# Side-chain swaps in an antibody Fv against a DUF2249 protein

The target is a DUF2249 domain-containing protein from Pseudomonadota.

Target sequence: MNNSHPHILLDVRGLEAPEPLERVLDALAVLPLGQRLCMLIDREPHPLYGILDNNHFQYQVATLPDHRYQILIWHKD

Starting Fv, with heavy chain (HC) and light chain (LC) each numbered sequentially: VH: QVQLVQSGAEVKKPGSSVKVSCKASGYTFTDHSMHWVRQAPGQGLEWMGVILLYIDKTDYNQRFKGRVTITADESTSTAYMELSSLRSEDTAVYYCARRGRVTGALDYWGQGTLVTVSS VL: DIVMTQTPLSLSVTPGQPASISCRSSRSLLFSDGNNYLHWYLQKPGQSPQLLIYKGSNRFIGVPDRFSGSGSGTDFTLKISRVEAEDVGVYYCSQTFILPYTFGQGTKLEIK

All structures and outcomes described here are computed predictions, and none has been checked by experiment.

## Round 1: HC Val102→Gly

HC Val102→Gly, in CDR-H3, gives a predicted loss. Valine packs against target Val30, whereas the glycine variant has no reliable pose. Losing that hydrophobic contact and loosening the loop may both contribute, and the starting design remains the baseline.

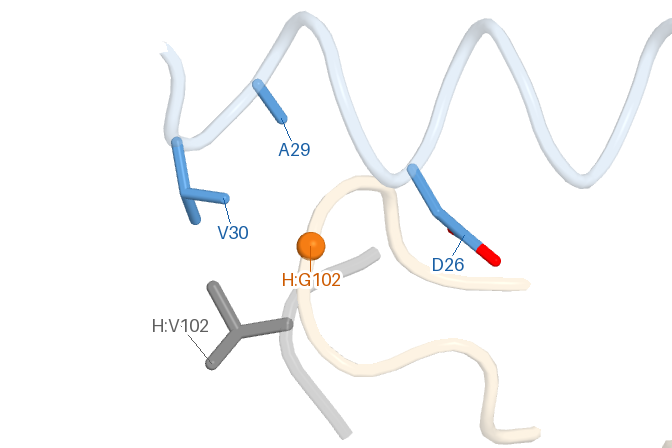
HC Val102→Gly near target Asp26, Ala29 and Val30, with the old side chain gray, the new one orange and target residues blue. These views use one predicted model apiece and draw its polar contacts as dashes; only those that persist from model to model count as bonds in the text.

## Round 2: LC Ser32→Glu

LC Ser32→Glu comes out behind in the prediction. This CDR-L1 serine hydrogen-bonds to the backbone of target Asp11. Glutamate leaves the pose uncertain, but a longer, negative side chain plausibly fits poorly beside an aspartate.

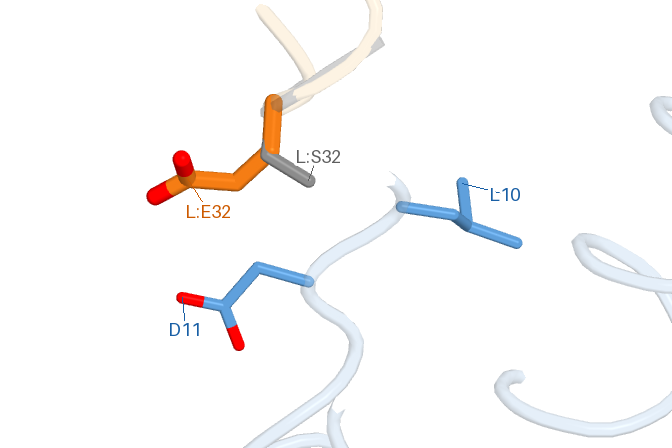
LC Ser32→Glu, overlaid on the earlier design's pose, by target Leu10 and Asp11.

## Round 3: HC Tyr54→Met

In CDR-H2, HC Tyr54→Met brings a predicted gain. Tyrosine packs on target Leu21 and Leu25 and hydrogen-bonds to Glu22; methionine keeps only Leu25 but reaches Ile51. Elsewhere, HC Arg99 now rests against target Glu22, and LC Thr96 forms a backbone hydrogen bond with target Arg23.

This greasy helical patch seems to value nonpolar contact over the hydroxyl's bond. HC Met54 joins the baseline.

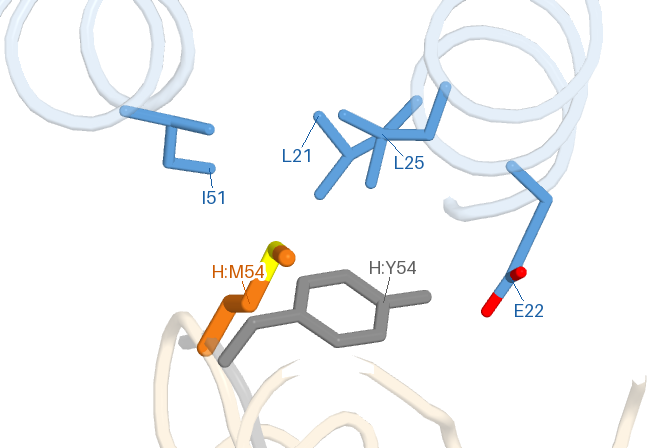
HC Tyr54→Met among target Leu21, Glu22, Leu25 and Ile51.

## Round 4: LC Phe31→Trp

LC Phe31→Trp produces a large predicted loss. The CDR-L1 phenylalanine lies against target Leu10, Leu15 and Arg23. With tryptophan the complex cannot be placed with confidence, perhaps because the double ring is too bulky for that space.

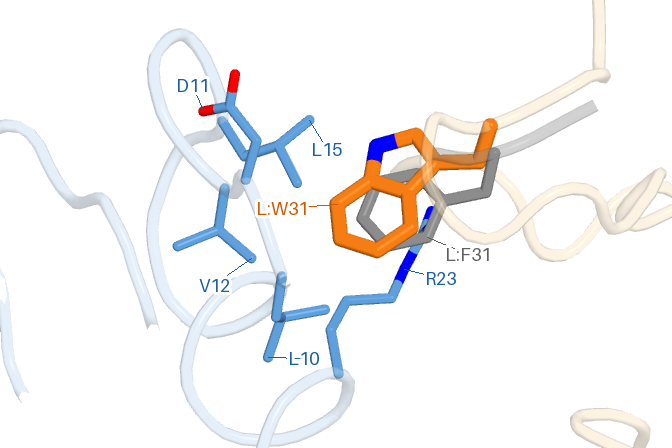
LC Phe31→Trp beside target Leu10, Asp11, Val12, Leu15 and Arg23.

## Round 5: LC Phe97→Tyr

LC Phe97→Tyr falls far behind in the prediction. This CDR-L3 residue makes a backbone hydrogen bond with target Arg23, which tyrosine could in principle keep. No dependable pose emerges, so the contacts do not explain why one added hydroxyl costs so much.

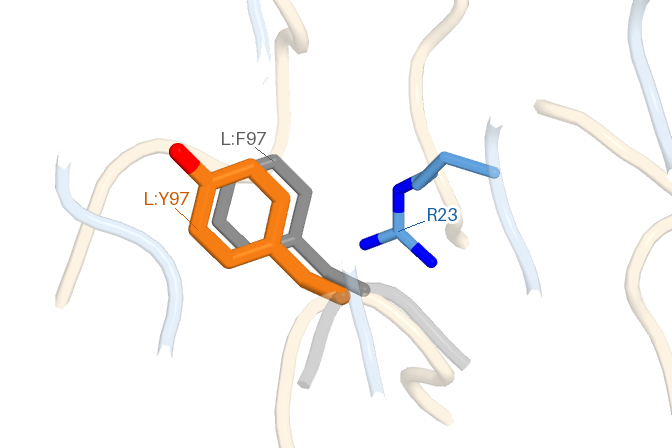
LC Phe97→Tyr next to target Arg23.

## Round 6: HC Asp59→Tyr

HC Asp59→Tyr comes out ahead in the prediction. The CDR-H2 aspartate only grazes Ala17 and Pro18 in a target loop, while tyrosine packs against both. Aromatic rings sit well on proline, which probably outweighs the loss of the bond between LC Thr96 and target Arg23. The swap is carried forward.

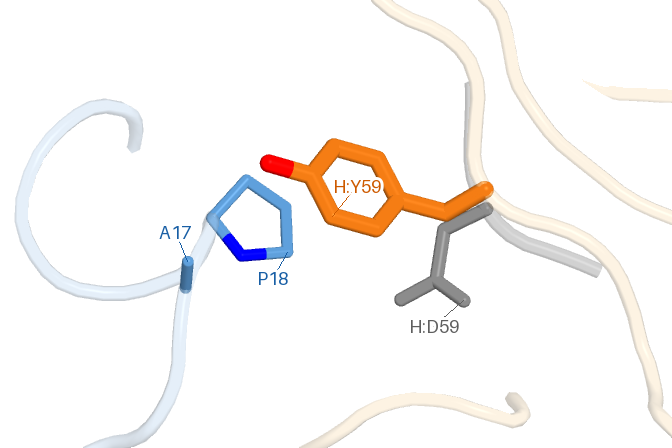
HC Asp59→Tyr at target Ala17 and Pro18.

## Round 7: HC Arg101→Met

A large predicted loss follows HC Arg101→Met in CDR-H3. Arginine forms salt bridges with target Glu22 and Asp26, hydrogen-bonds to the Glu22 backbone, and lies along Leu25, Asp26 and Ala29. Methionine retains only the Ala29 contact. A long side chain without the charge appears to be a poor match for this acidic helix face.

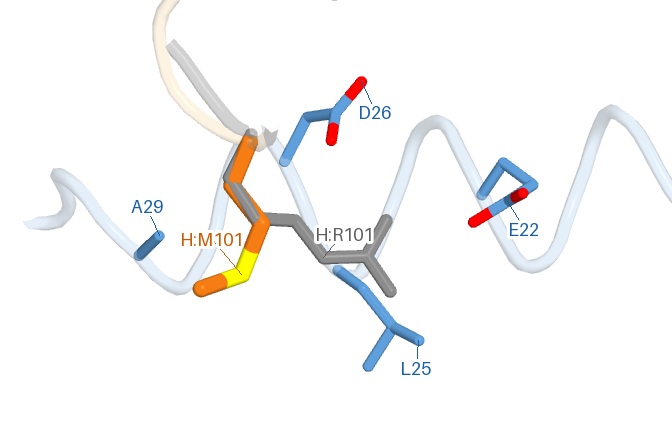
HC Arg101→Met facing target Glu22, Leu25, Asp26 and Ala29.

## Round 8: LC Leu99→Tyr

With LC Leu99→Tyr in CDR-L3, the design lands well behind the baseline in the prediction. Both residues pack on target Pro18 and make a backbone hydrogen bond with Glu19. HC Arg99 stops packing on target Glu22, which could mean the ring disturbs its surroundings, but the contacts hardly account for so large a drop.

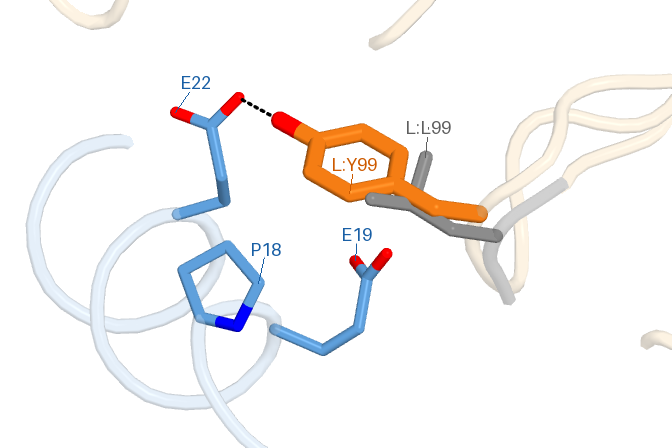
LC Leu99→Tyr near target Pro18, Glu19 and Glu22.

## Round 9: HC Gly100→Leu

HC Gly100→Leu registers a predicted loss. Glycine, between the two CDR-H3 arginines, just brushes target Asp26, and leucine finds no lasting contact. Three packing contacts also disappear: HC Met54 with target Leu25, HC Arg99 with target Glu22, and HC Arg101 with target Ala29. Glycine may allow a loop shape that seats its neighbors.

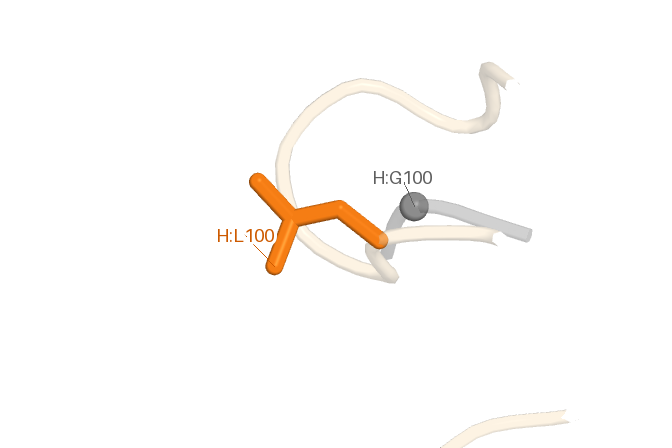
HC Gly100→Leu, with no target residue close enough to be drawn.

## Round 10: HC Met54→Phe

HC Met54→Phe comes out about level in the prediction. Methionine's contacts with target Leu25 and Ile51 give way to ring packing on Leu21, Glu22 and Leu25. HC Ile55 picks up target Ile51 and LC Phe97 picks up target Leu15, while HC Leu52 loses its packing on target Glu22 and LC Leu99 its bond to target Glu19.

Either nonpolar residue seems to serve, hinting that the original tyrosine's hydroxyl is the drawback. Methionine stays.

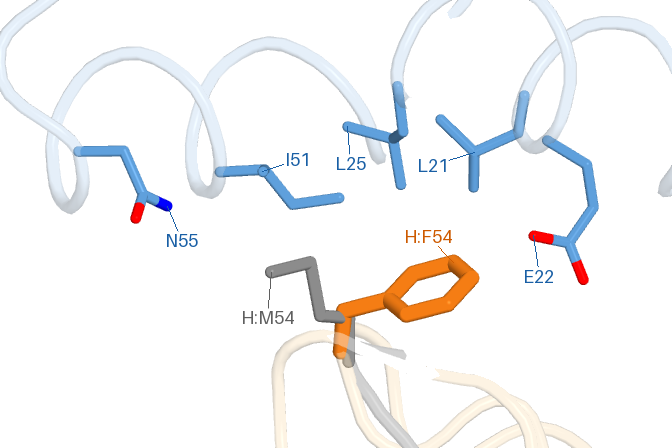
HC Met54→Phe among target Leu21, Glu22, Leu25, Ile51 and Asn55.

## Round 11: HC Ile55→Pro

For HC Ile55→Pro in CDR-H2, the result is a predicted loss. Both residues pack on target Leu21, but neighboring HC Met54 comes off target Leu25. The light chain shifts too: Thr96, Phe97 and Tyr101 gain contacts with target Arg23, Leu15 and Glu19 respectively, while Leu99 loses its bond to Glu19. Proline's constrained backbone may distort CDR-H2 more than these gains can offset.

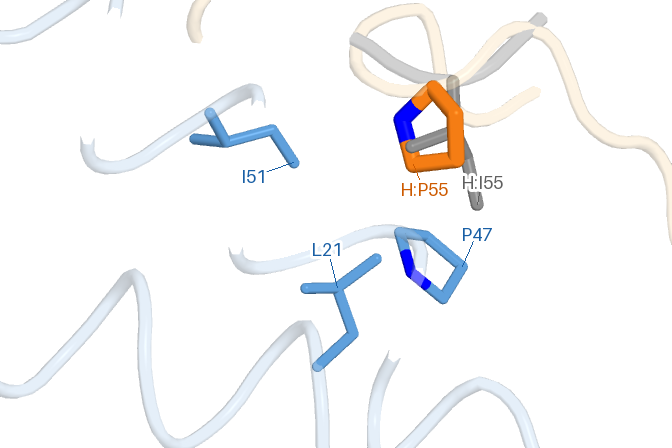
HC Ile55→Pro near target Leu21, Pro47 and Ile51.

## Round 12: HC Tyr59→Gln

HC Tyr59→Gln leads to a steep predicted loss. The ring covering target Ala17 and Pro18 is gone, and the variant has no trustworthy pose. A flexible polar amide is probably a weak substitute for that flat surface.

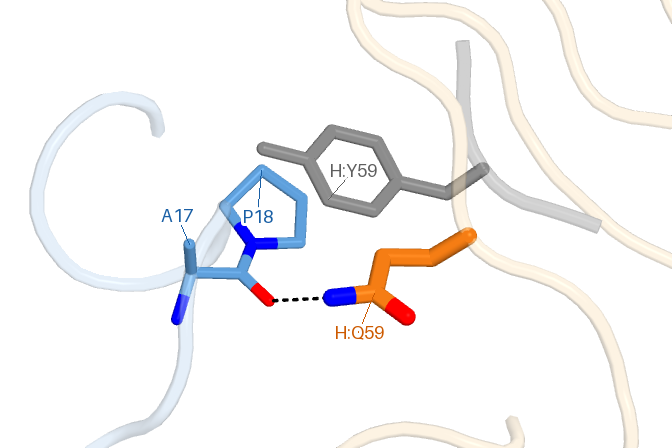
HC Tyr59→Gln by target Ala17 and Pro18.

## Round 13: HC Tyr59→His

HC Tyr59→His finishes behind in the prediction. Like tyrosine, histidine packs on target Ala17 and Pro18. Its smaller, more polar ring may cover them less effectively, though the setback is milder than with glutamine.

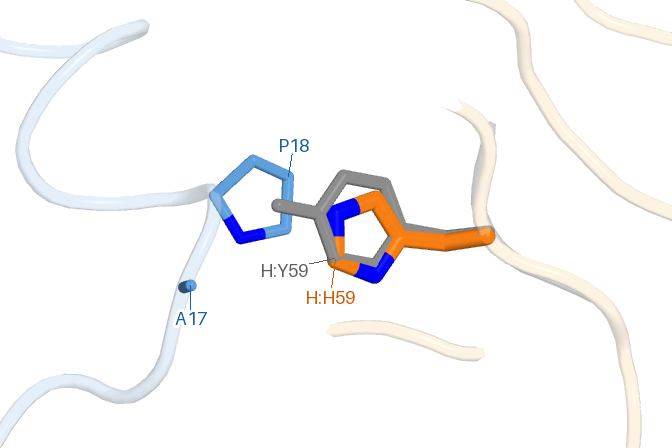
HC Tyr59→His against target Ala17 and Pro18.

## Round 14: LC Tyr101→Arg

LC Tyr101→Arg yields a predicted gain. The CDR-L3 tyrosine scarcely reaches target Glu19, whereas arginine forms a salt bridge with it. LC Phe97 also gains packing on target Leu15, although HC Arg101 leaves target Ala29 and LC Leu99 loses its backbone bond to target Glu19. Pairing the acid with a positive charge is the likely benefit, and LC Arg101 enters the baseline.

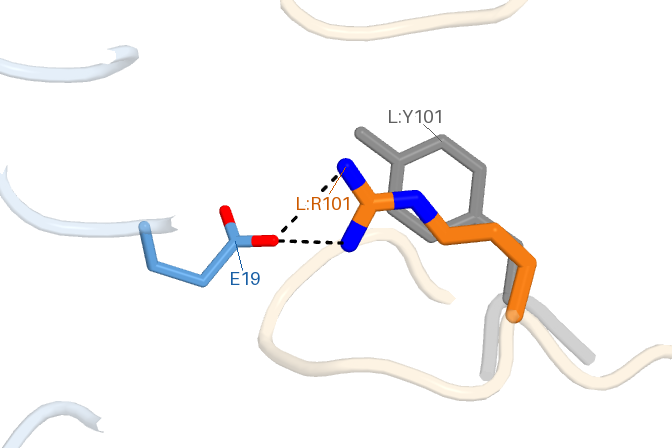
LC Tyr101→Arg opposite target Glu19.

## Round 15: HC Ile55→Ser

The prediction puts HC Ile55→Ser behind. Isoleucine packs on target Leu21, while serine only skims Leu21 and Ile51, probably being too small and polar for this patch. Farther off, LC Phe31 trades target Leu10 and Arg23 for Asp11. HC Arg99 escapes the like charge of target Arg23, but that does not rescue the swap.

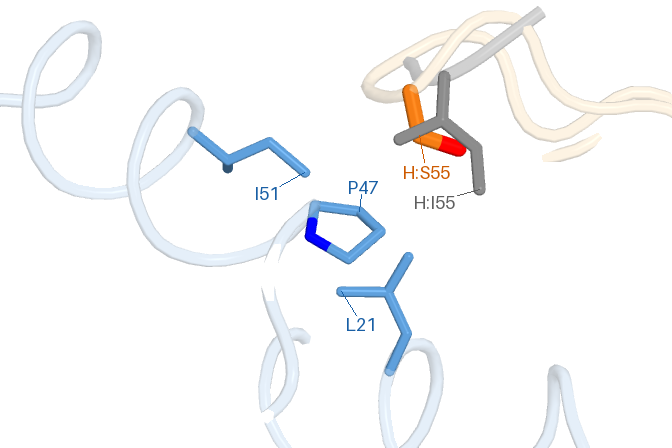
HC Ile55→Ser near target Leu21, Pro47 and Ile51.

## Round 16: HC Tyr59→Arg

HC Tyr59→Arg shows a predicted loss. In place of tyrosine's packing on target Ala17 and Pro18, arginine makes a salt bridge with Glu16 and a hydrogen bond to the Ala17 backbone. HC Lys57, HC Val102 and LC Ser32 gain packing on target Ala17, Val30 and Asp11 respectively.

However, HC Arg101 loses its salt bridge to target Glu22, and LC Phe97 and LC Leu99 come off target Leu15 and Pro18. The new charge pair seems to come at the expense of more useful contacts.

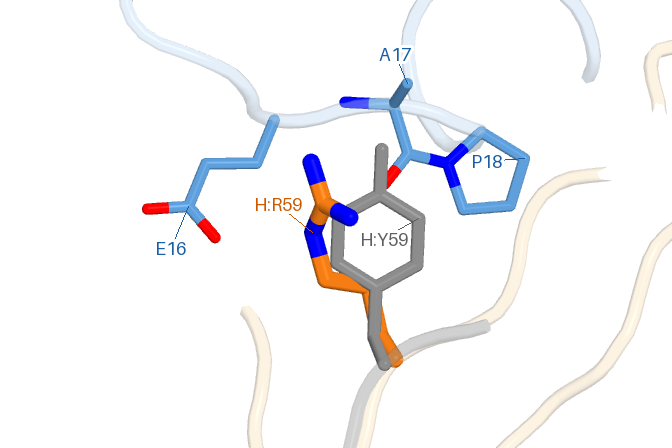
HC Tyr59→Arg by target Glu16, Ala17 and Pro18, with the old binder overlaid on the new pose.

## Round 17: LC Phe97→Gln

LC Phe97→Gln makes essentially no predicted difference. Phenylalanine packs on target Leu15 and makes a backbone bond with Arg23; glutamine only lightly touches Leu15, Glu19 and Arg23, while LC Phe31 gains target Asp11. The ring thus looks dispensable, even though tyrosine fares badly here. The baseline keeps phenylalanine.

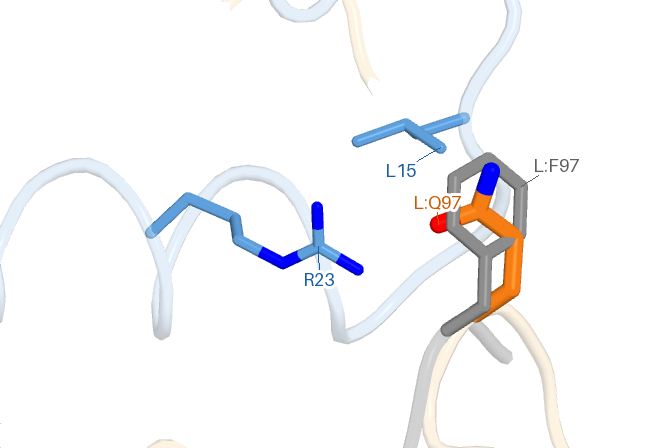
LC Phe97→Gln beside target Leu15 and Arg23.

## Round 18: LC Phe31→Val

LC Phe31→Val ends in a predicted loss. Phenylalanine spans target Leu10, Val12, Leu15 and Arg23, but valine makes only a glancing contact with Arg23. HC Arg99 again moves clear of target Arg23, without making up the deficit. Together with the tryptophan result, this suggests a site sized for a single ring.

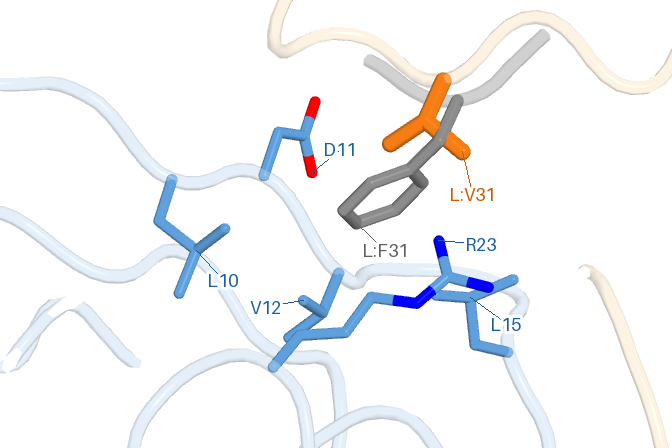
LC Phe31→Val beside target Leu10, Asp11, Val12, Leu15 and Arg23.

## The final design

The best design overall carries HC Tyr54→Met + HC Asp59→Tyr + LC Tyr101→Arg. It comes out far ahead of the start in the prediction, with a confidently modelled interface.

Final sequence: VH: QVQLVQSGAEVKKPGSSVKVSCKASGYTFTDHSMHWVRQAPGQGLEWMGVILLMIDKTYYNQRFKGRVTITADESTSTAYMELSSLRSEDTAVYYCARRGRVTGALDYWGQGTLVTVSS VL: DIVMTQTPLSLSVTPGQPASISCRSSRSLLFSDGNNYLHWYLQKPGQSPQLLIYKGSNRFIGVPDRFSGSGSGTDFTLKISRVEAEDVGVYYCSQTFILPRTFGQGTKLEIK

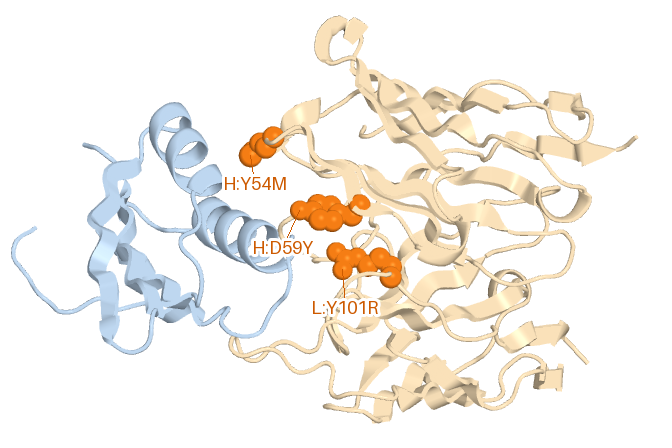
The whole final complex, with the target pale blue, the binder pale orange and the side chains that differ from the start as orange spheres.

## What this target wants from a binder

The predictions favor positive charge opposite the acids of the target helix: HC Arg101 on Glu22 and Asp26, and LC Arg101 on Glu19. HC Arg99, never itself swapped, also bridges target Glu22 and Asp26.

Around those charges, they favor fitted hydrophobic packing. That means methionine or phenylalanine at HC 54 by target Leu25, isoleucine at HC 55 on target Leu21, tyrosine at HC 59 over target Ala17 and Pro18, and phenylalanine at LC 31 against target Leu10, Val12, Leu15 and Arg23. HC Gly100, HC Val102, LC Ser32 and LC Leu99 are each preferred to the one alternative tried.

The predictions disfavor removing the charge at HC 101, an acid beside target Asp11, proline or serine at HC 55, and tyrosine at LC 97 or LC 99. They also argue against tryptophan or valine at LC 31, and against giving up the tyrosine at HC 59, even for a new salt bridge.